Antibody Fv variants against a Chloroflexota antibiotic biosynthesis monooxygenase

A proline, flanked by a glutamate and an arginine, sits in a loop joining a helix to a strand in the target, an antibiotic biosynthesis monooxygenase from Chloroflexota. All structures and binding outcomes here are computed, and none is measured.

Target: MYIVVVHSHIQPEHVERFREVTVENAEASRREAGCVRFDVIQQADDPTRFTFIEMFKSKEDGARHLETSHFTKWLEEAVPLMTEPRTRVIYQDVSLT

Starting Fv: VH: EVQLVESGAEVKKPGSSVKVSCKASGGTSKYLDASWVRQAPGQGLEWMGRIDTVFGSIRYAQKFQGRVTITADESTSTAYMELSSLRSEDTAVYYCARDNPWLGAGALAYWGQGTTVTVSS VL: QSALTQPASVSGSLGQSVTISCTGTSSNISGGNSVSWYQQHPGKAPNLMIYDDLDLKGVSNRFSGSKSGNTASLTISGLQAEDEADYYCSSRTDDRTLVFGGGTKLTVL

Predicted complex (target, then binder):
Amino acid sequence: MYIVVVHSHIQPEHVERFREVTVENAEASRREAGCVRFDVIQQADDPTRFTFIEMFKSKEDGARHLETSHFTKWLEEAVPLMTEPRTRVIYQDVSLT
Amino acid sequence: EVQLVESGAEVKKPGSSVKVSCKASGGTSKYLDASWVRQAPGQGLEWMGRIDTVFGSIRYAQKFQGRVTITADESTSTAYMELSSLRSEDTAVYYCARDNPWLGAGALAYWGQGTTVTVSS
Amino acid sequence: QSALTQPASVSGSLGQSVTISCTGTSSNISGGNSVSWYQQHPGKAPNLMIYDDLDLKGVSNRFSGSKSGNTASLTISGLQAEDEADYYCSSRTDDRTLVFGGGTKLTVL
């Protein structure tokens, strides 16, 4: 299991647009054969902060995701809405449902 | 393919300032950024700061805060780094660099050729 | 001041493997920050070889990155003469600025 957690910080006036483009990417990403989970969550007390929980069957499937047209489109549309470049963190499973 | 071309070598006196330019060409990325990294002779790489013109975000390494100014001119695709109150320790090669937007924060994938700045009396 | 510690030098024989370490803190390595590795030949600009654990386009698969606790590692397998260079790790600090390690000189025997 290859687990990536992504954090993004969004300009306040762009939060709704960011939600729209990110939901589109998340839906397309969940259709990838190698994608097990692709969750998008927003910080409850700070709506400008988003976290993606991405799970792929393998590291190679994670790399394949970065080459998809829906990811490329998301990158082009989402980066201008951010306050800074997004971060990514690799996790290991401890207990998954 | 992104290419970064820096301005030519400079010789400066202590107490003066230097301004290095970095012109970007090529590539299809809409992500506009410029980082500055220096390397003194025989020494390691030292990150100085970054500008992201999409949101006007500027960050400086604490060591250079107050002496460095990073700017950009989007119309010419050129970034600038100005270092003031020069001293002999500032003798170094000054690189500009740019992120690969597909990778994320801190992935400096594109580098200029470097600008040699010599500070001597 | 580097918050990332690398050995000053490492060596390995042609065809063998070598690992270069980069030790930091929970605030720059184990706390979730991606680690980059750069190769620099004399007189040249640095070249990005590794971003976290990703295989980069145009970089030999002999180069691999890994991270455990507060230590990131660059492994170079099948050492070749042209691998002789300086290698730098980098990561972000708590205030979202970038820091480089002190560098490691790799000698190929």

The prefixes H: and L: mark the antibody's heavy and light chains, and residues without a prefix belong to the target. Numbering is sequential along each chain.

1. The first candidate combines H:Ala34Ile in CDR-H1 with L:Asp53Gly in CDR-L2. The starting design cannot be placed reliably on the target, so neither old residue has assignable contacts. The predicted effect is negative, and the starting design stays. The candidate's placement is also uncertain, which leaves no contacts to explain the result.

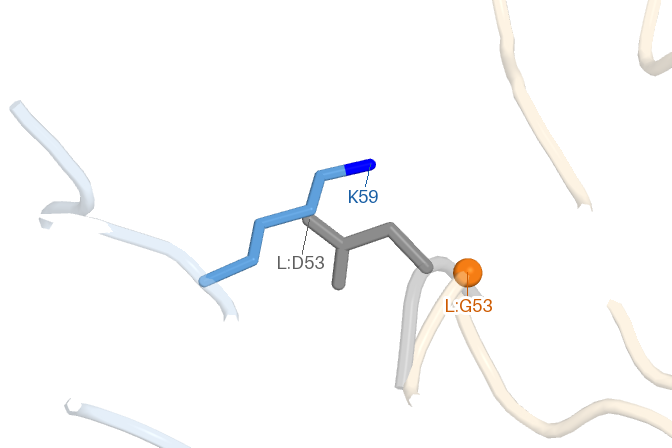
L:Asp53Gly near Lys59, with the old binder overlaid on the new pose, the old side chain in gray, the new in orange and the target residue in blue. These views use one predicted model apiece and draw its polar contacts as dashes; the text follows the consensus of the predictions, so the two can differ.

2. H:Asp52Tyr replaces a CDR-H2 aspartate whose contacts are likewise unknown. The mutation is expected to enhance affinity greatly, and this becomes the best design so far. The tyrosine rests against Pro85. Aromatic rings pair well with proline, and removing a negative charge near Glu84 may also help.

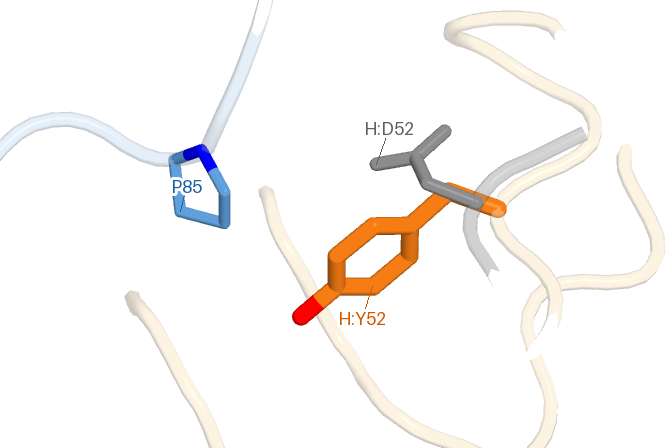
H:Asp52Tyr beside Pro85.

3. H:Val54Trp in CDR-H2 comes with L:Arg92Leu in CDR-L3. The valine touches Pro80, and the arginine forms a salt bridge with Glu84. The modelled interaction gets weaker, so neither is kept. The antibody shifts, the tryptophan meets Gln11 and Thr83, and the leucine finds no lasting partner. Either the lost salt bridge or the added bulk could be responsible.

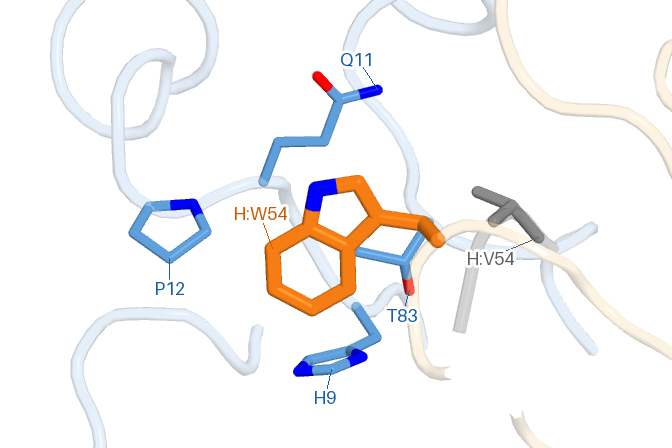
H:Val54Trp in overlay, with His9, Gln11, Pro12 and Thr83.

4. This candidate carries H:Trp102Gln in CDR-H3 and L:Arg96Asp in CDR-L3. The tryptophan lies against Leu75 and Val79 and hydrogen-bonds to the Leu75 backbone, while its own backbone bonds to Arg86. The arginine pairs with Glu84 but sits near Arg49. The pair is predicted to improve binding and is carried forward. The glutamine hydrogen-bonds to Thr72 and the Leu66 backbone, and the aspartate only grazes Pro85. Relief of repulsion from Arg49 or the new polar contacts may outweigh what is lost.

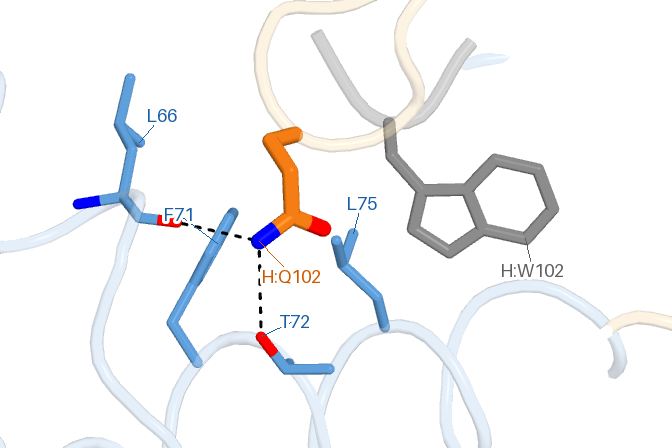
H:Trp102Gln in overlay, with Leu66, Phe71, Thr72 and Leu75.

5. H:Phe55Lys in CDR-H2 accompanies H:Pro101Trp in CDR-H3. The phenylalanine covers Val79 and the loop from Met82 to Pro85, whereas the proline offers only a backbone hydrogen bond to Arg86. By the model, this candidate is more likely to bind, making it the best design so far. In a shifted pose, the tryptophan takes over the phenylalanine's patch and keeps the Arg86 bond, while the lysine touches Thr83 and forms a salt bridge with Glu84. The mutations plausibly cooperate, adding a charge pair while the patch stays covered.

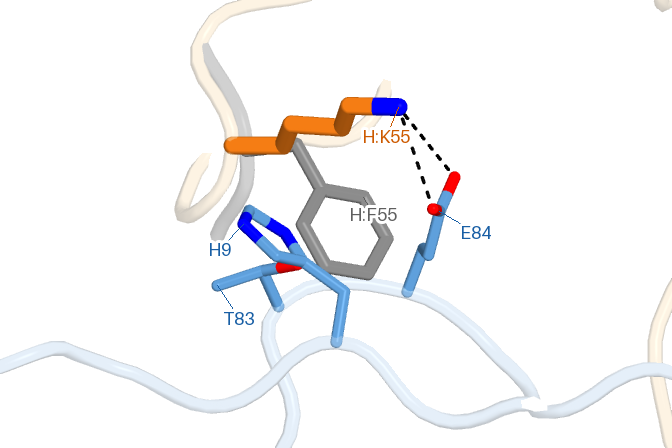
H:Phe55Lys in overlay, with His9, Thr83 and Glu84.

6. H:Gln102Met alters a CDR-H3 residue that now touches Leu75 and bonds through its backbone to Arg86. Predicted binding is essentially unchanged, and the glutamine stays. Methionine keeps both contacts and adds Val79, which suggests that extra nonpolar contact with this helix brings little.

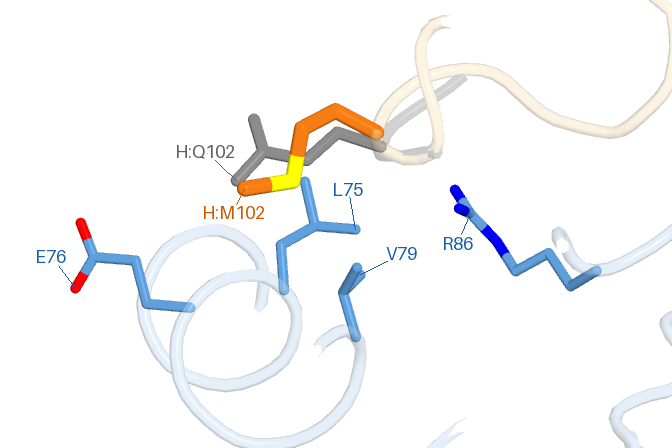
H:Gln102Met with Leu75, Glu76, Val79 and Arg86.

7. H:Trp101Pro and H:Ala105Phe both fall in CDR-H3. The tryptophan spans Val79 and Met82 to Pro85, and the alanine touches Pro85 and shares a backbone-to-backbone hydrogen bond with Arg86. The predicted effect is strongly negative, and both are dropped. The pose moves, the proline retains only its Arg86 bond, and the phenylalanine touches Pro85 without the alanine's hydrogen bond. Uncovering the patch and disturbing the backbone pairing could each contribute.

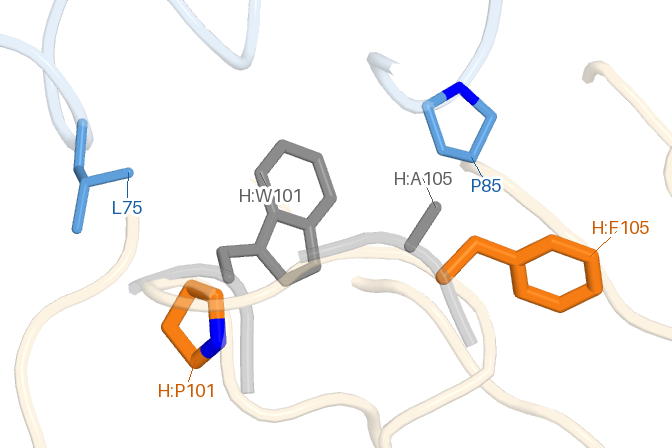
H:Trp101Pro and H:Ala105Phe in overlay, with Leu75 and Pro85.

8. H:Val54Ile and H:Lys55Tyr change neighbors in CDR-H2. The valine touches Gln11 and Thr83, and the lysine pairs with Glu84. Together they are expected to reduce affinity and are not kept. As the antibody shifts, the isoleucine moves to Pro80, and the tyrosine lies along Met82 to Pro85 and hydrogen-bonds to the Val79 backbone. The salt bridge is gone and H:Trp101 loses Met82, so the two aromatics may be competing for one surface.

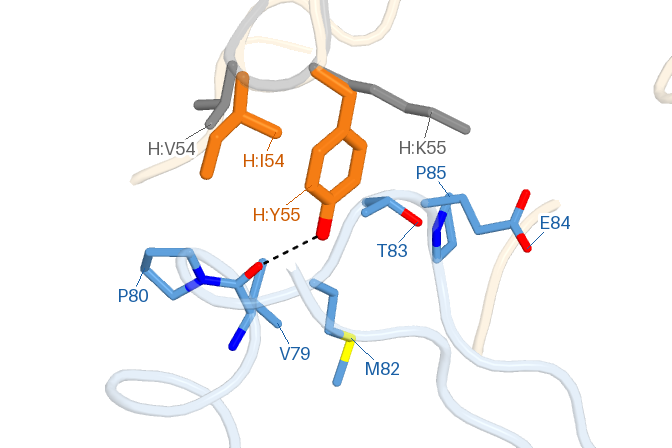
H:Lys55Tyr and H:Val54Ile in overlay, with Val79, Pro80 and Met82 to Pro85.

9. H:Tyr31Phe in CDR-H1 is paired with H:Trp101Phe. The tyrosine contacts Pro80, and the tryptophan covers Val79 and the loop. The modelled interaction weakens, leaving the best design so far unchanged. H:Phe31 keeps Pro80 and adds Met82, but H:Phe101 falls short of Met82 and Thr83. The smaller ring may fill the patch less well, although the hydroxyl lost from H:Tyr31 could matter too.

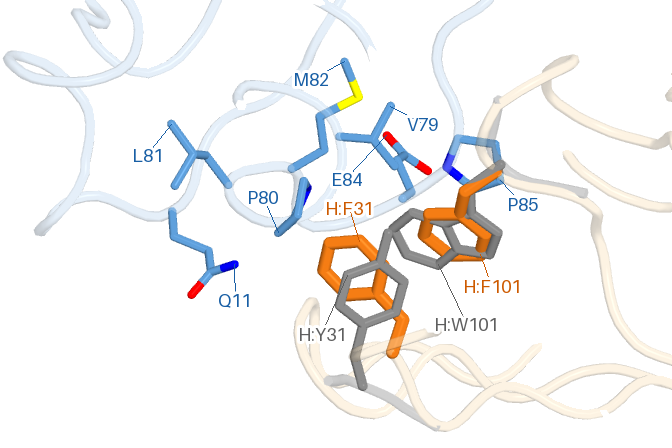
H:Trp101Phe and H:Tyr31Phe with Gln11, Val79 to Met82, Glu84 and Pro85.

10. H:Lys55Tyr appears here with L:Asp94Ser in CDR-L3. The lysine contacts Thr83 and Glu84, while the aspartate has no persistent target contact. This combination is predicted to impair binding and is set aside. The serine also stays clear of the target, and the tyrosine settles over Val79 and the loop in an altered pose. The resemblance to candidate 8 points toward the lost salt bridge, though neither candidate isolates it.

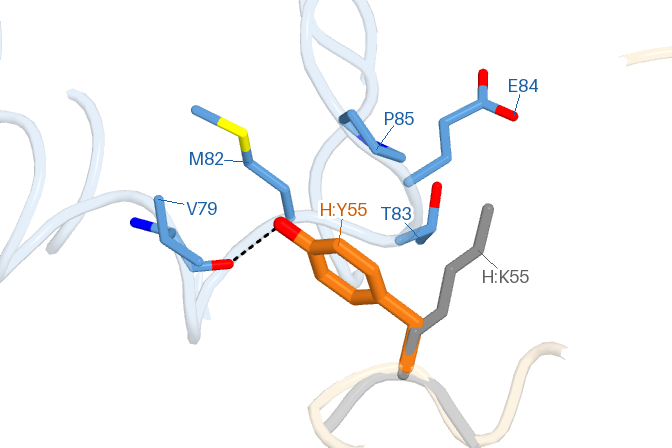
H:Lys55Tyr in overlay, with Val79 and Met82 to Pro85.

11. H:Lys55Phe and H:Ala105Pro replace the partner of Glu84 and the alanine that pairs with the Arg86 backbone. The model rates this candidate less likely to bind, and it goes no further. The pose shifts, with the phenylalanine on Val79 and the loop and the proline against Pro85. Phenylalanine has no charge and proline no backbone NH, which probably explains why both polar links disappear.

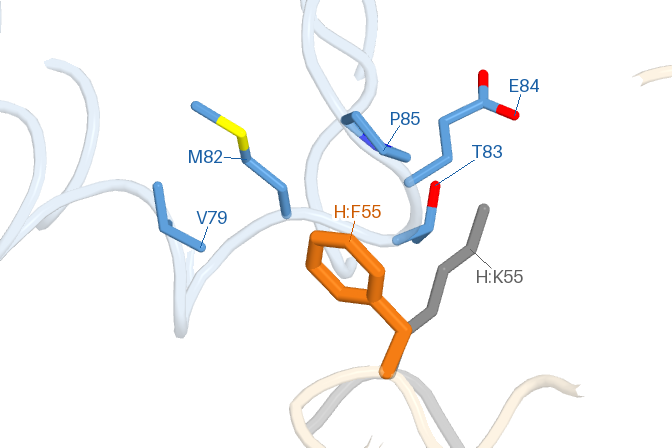
H:Lys55Phe in overlay, with Val79 and Met82 to Pro85.

12. H:Tyr52Arg is combined with H:Gly104Ile in CDR-H3. The tyrosine leans on Glu84 and Pro85, and the glycine just brushes Pro85 and Arg86. The predicted effect is negative, so both old residues stay. The arginine touches Pro85 without pairing with Glu84, the isoleucine reaches Arg88, and H:Leu103 replaces H:Trp101 in bonding to Arg86. The cost may come from losing the ring or from losing glycine's flexibility.

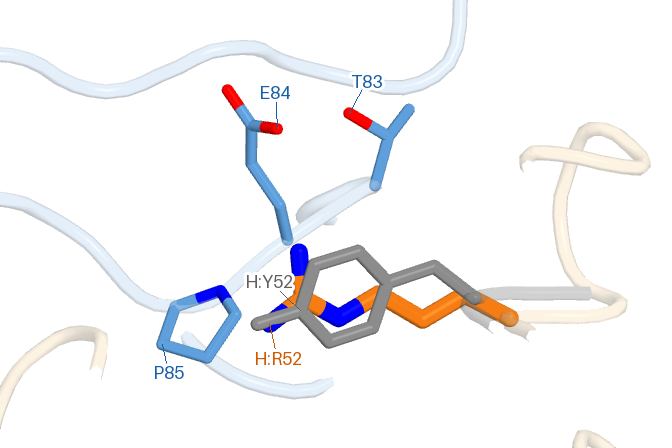
H:Tyr52Arg with Thr83, Glu84 and Pro85.

13. H:Tyr31Glu and H:Trp101Gly replace the rings that lie on Pro80 and across Val79 and the loop, respectively. They are expected to reduce affinity sharply and are discarded. The glutamate makes no stable contact, the glycine keeps only the backbone bond to Arg86, and H:Ala105 leaves Pro85. As in candidate 7, the large drop fits a major role for the tryptophan side chain, but another mutation again accompanies its removal.

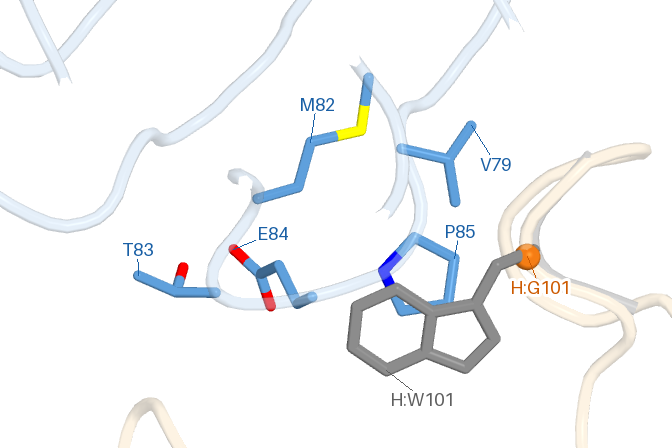
H:Trp101Gly with Val79 and Met82 to Pro85.

14. H:Gln102Met is joined by L:Asp53Ile in CDR-L2. The glutamine touches Leu75, while the aspartate forms a salt bridge with Arg88, hydrogen-bonds to Tyr2 and contacts Lys59 and Ile90. The modelled interaction gets weaker, and the pair is not adopted. The methionine lies on Leu75, Glu76 and Val79, and the isoleucine touches Tyr2 and Lys59 without the polar bonds. Since H:Gln102Met alone is about neutral, losing the aspartate is the likely cause.

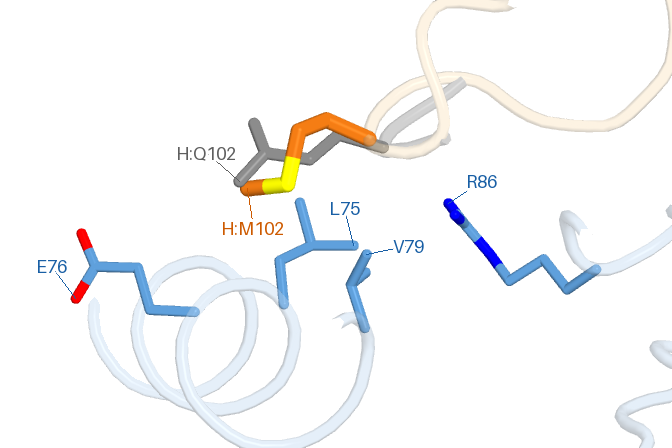
H:Gln102Met with Leu75, Glu76, Val79 and Arg86.

15. H:Tyr52Trp comes with L:Gly32Phe in CDR-L1. The tyrosine sits on Glu84 and Pro85, and the glycine skims Arg88 and Val89. The mutations are predicted to impair binding, and neither is kept. The tryptophan holds the same partners, and the phenylalanine reaches Val89 and Tyr91. However, H:Lys55 no longer rests against Glu84, nor L:Asp52 against Arg88, so the larger side chains may displace useful neighbors.

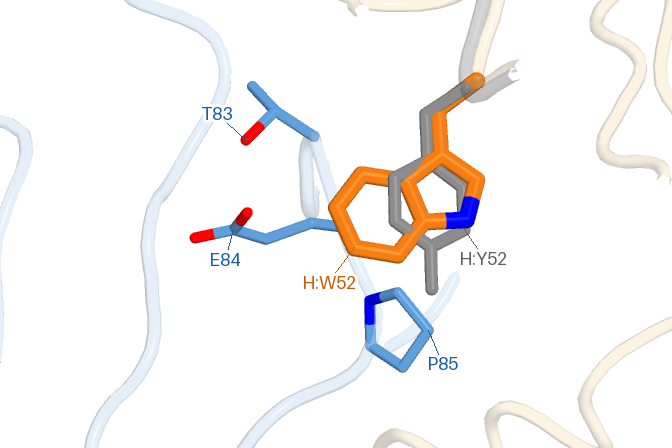
H:Tyr52Trp with Thr83, Glu84 and Pro85.

Candidate 5 is the best overall. It carries H:Asp52Tyr, H:Phe55Lys, H:Pro101Trp, H:Trp102Gln and L:Arg96Asp. Its interface is modelled with confidence, and it is predicted to bind far better than the starting design.

Final Fv: VH: EVQLVESGAEVKKPGSSVKVSCKASGGTSKYLDASWVRQAPGQGLEWMGRIYTVKGSIRYAQKFQGRVTITADESTSTAYMELSSLRSEDTAVYYCARDNWQLGAGALAYWGQGTTVTVSS VL: QSALTQPASVSGSLGQSVTISCTGTSSNISGGNSVSWYQQHPGKAPNLMIYDDLDLKGVSNRFSGSKSGNTASLTISGLQAEDEADYYCSSRTDDDTLVFGGGTKLTVL

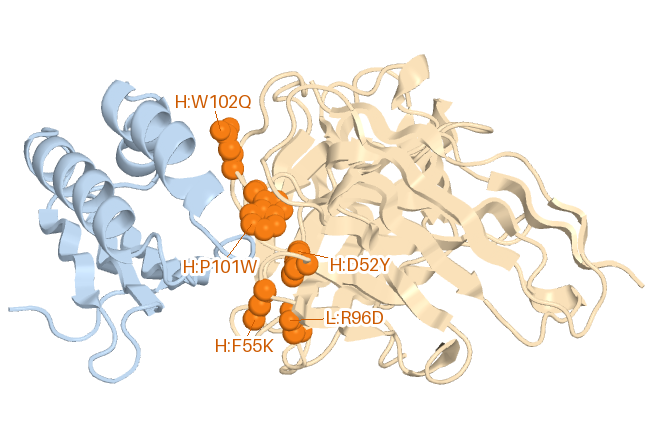
The final complex, with the target in pale blue, the antibody in pale orange and side chains that differ from the start as orange spheres.

The predictions favor a binder that surrounds Pro85 with aromatic rings and matches the charges on either side. Tyrosine at H:52 has the most direct support. Paired mutations suggest tryptophan at H:101, to span Val79 and Met82 to Pro85, together with lysine at H:55 for Glu84. Alanine at H:105 preserves the backbone pairing with Arg86, and aspartate at L:53 engages Tyr2 and, alongside L:Asp52, Arg88. H:102 accepts glutamine or methionine. The predictions disfavor a smaller residue at H:101, an aromatic at H:55 once H:Trp101 is present, and loss of the acid at L:53. With less certainty, they also argue against extra bulk at H:54, H:104, H:105 or L:32.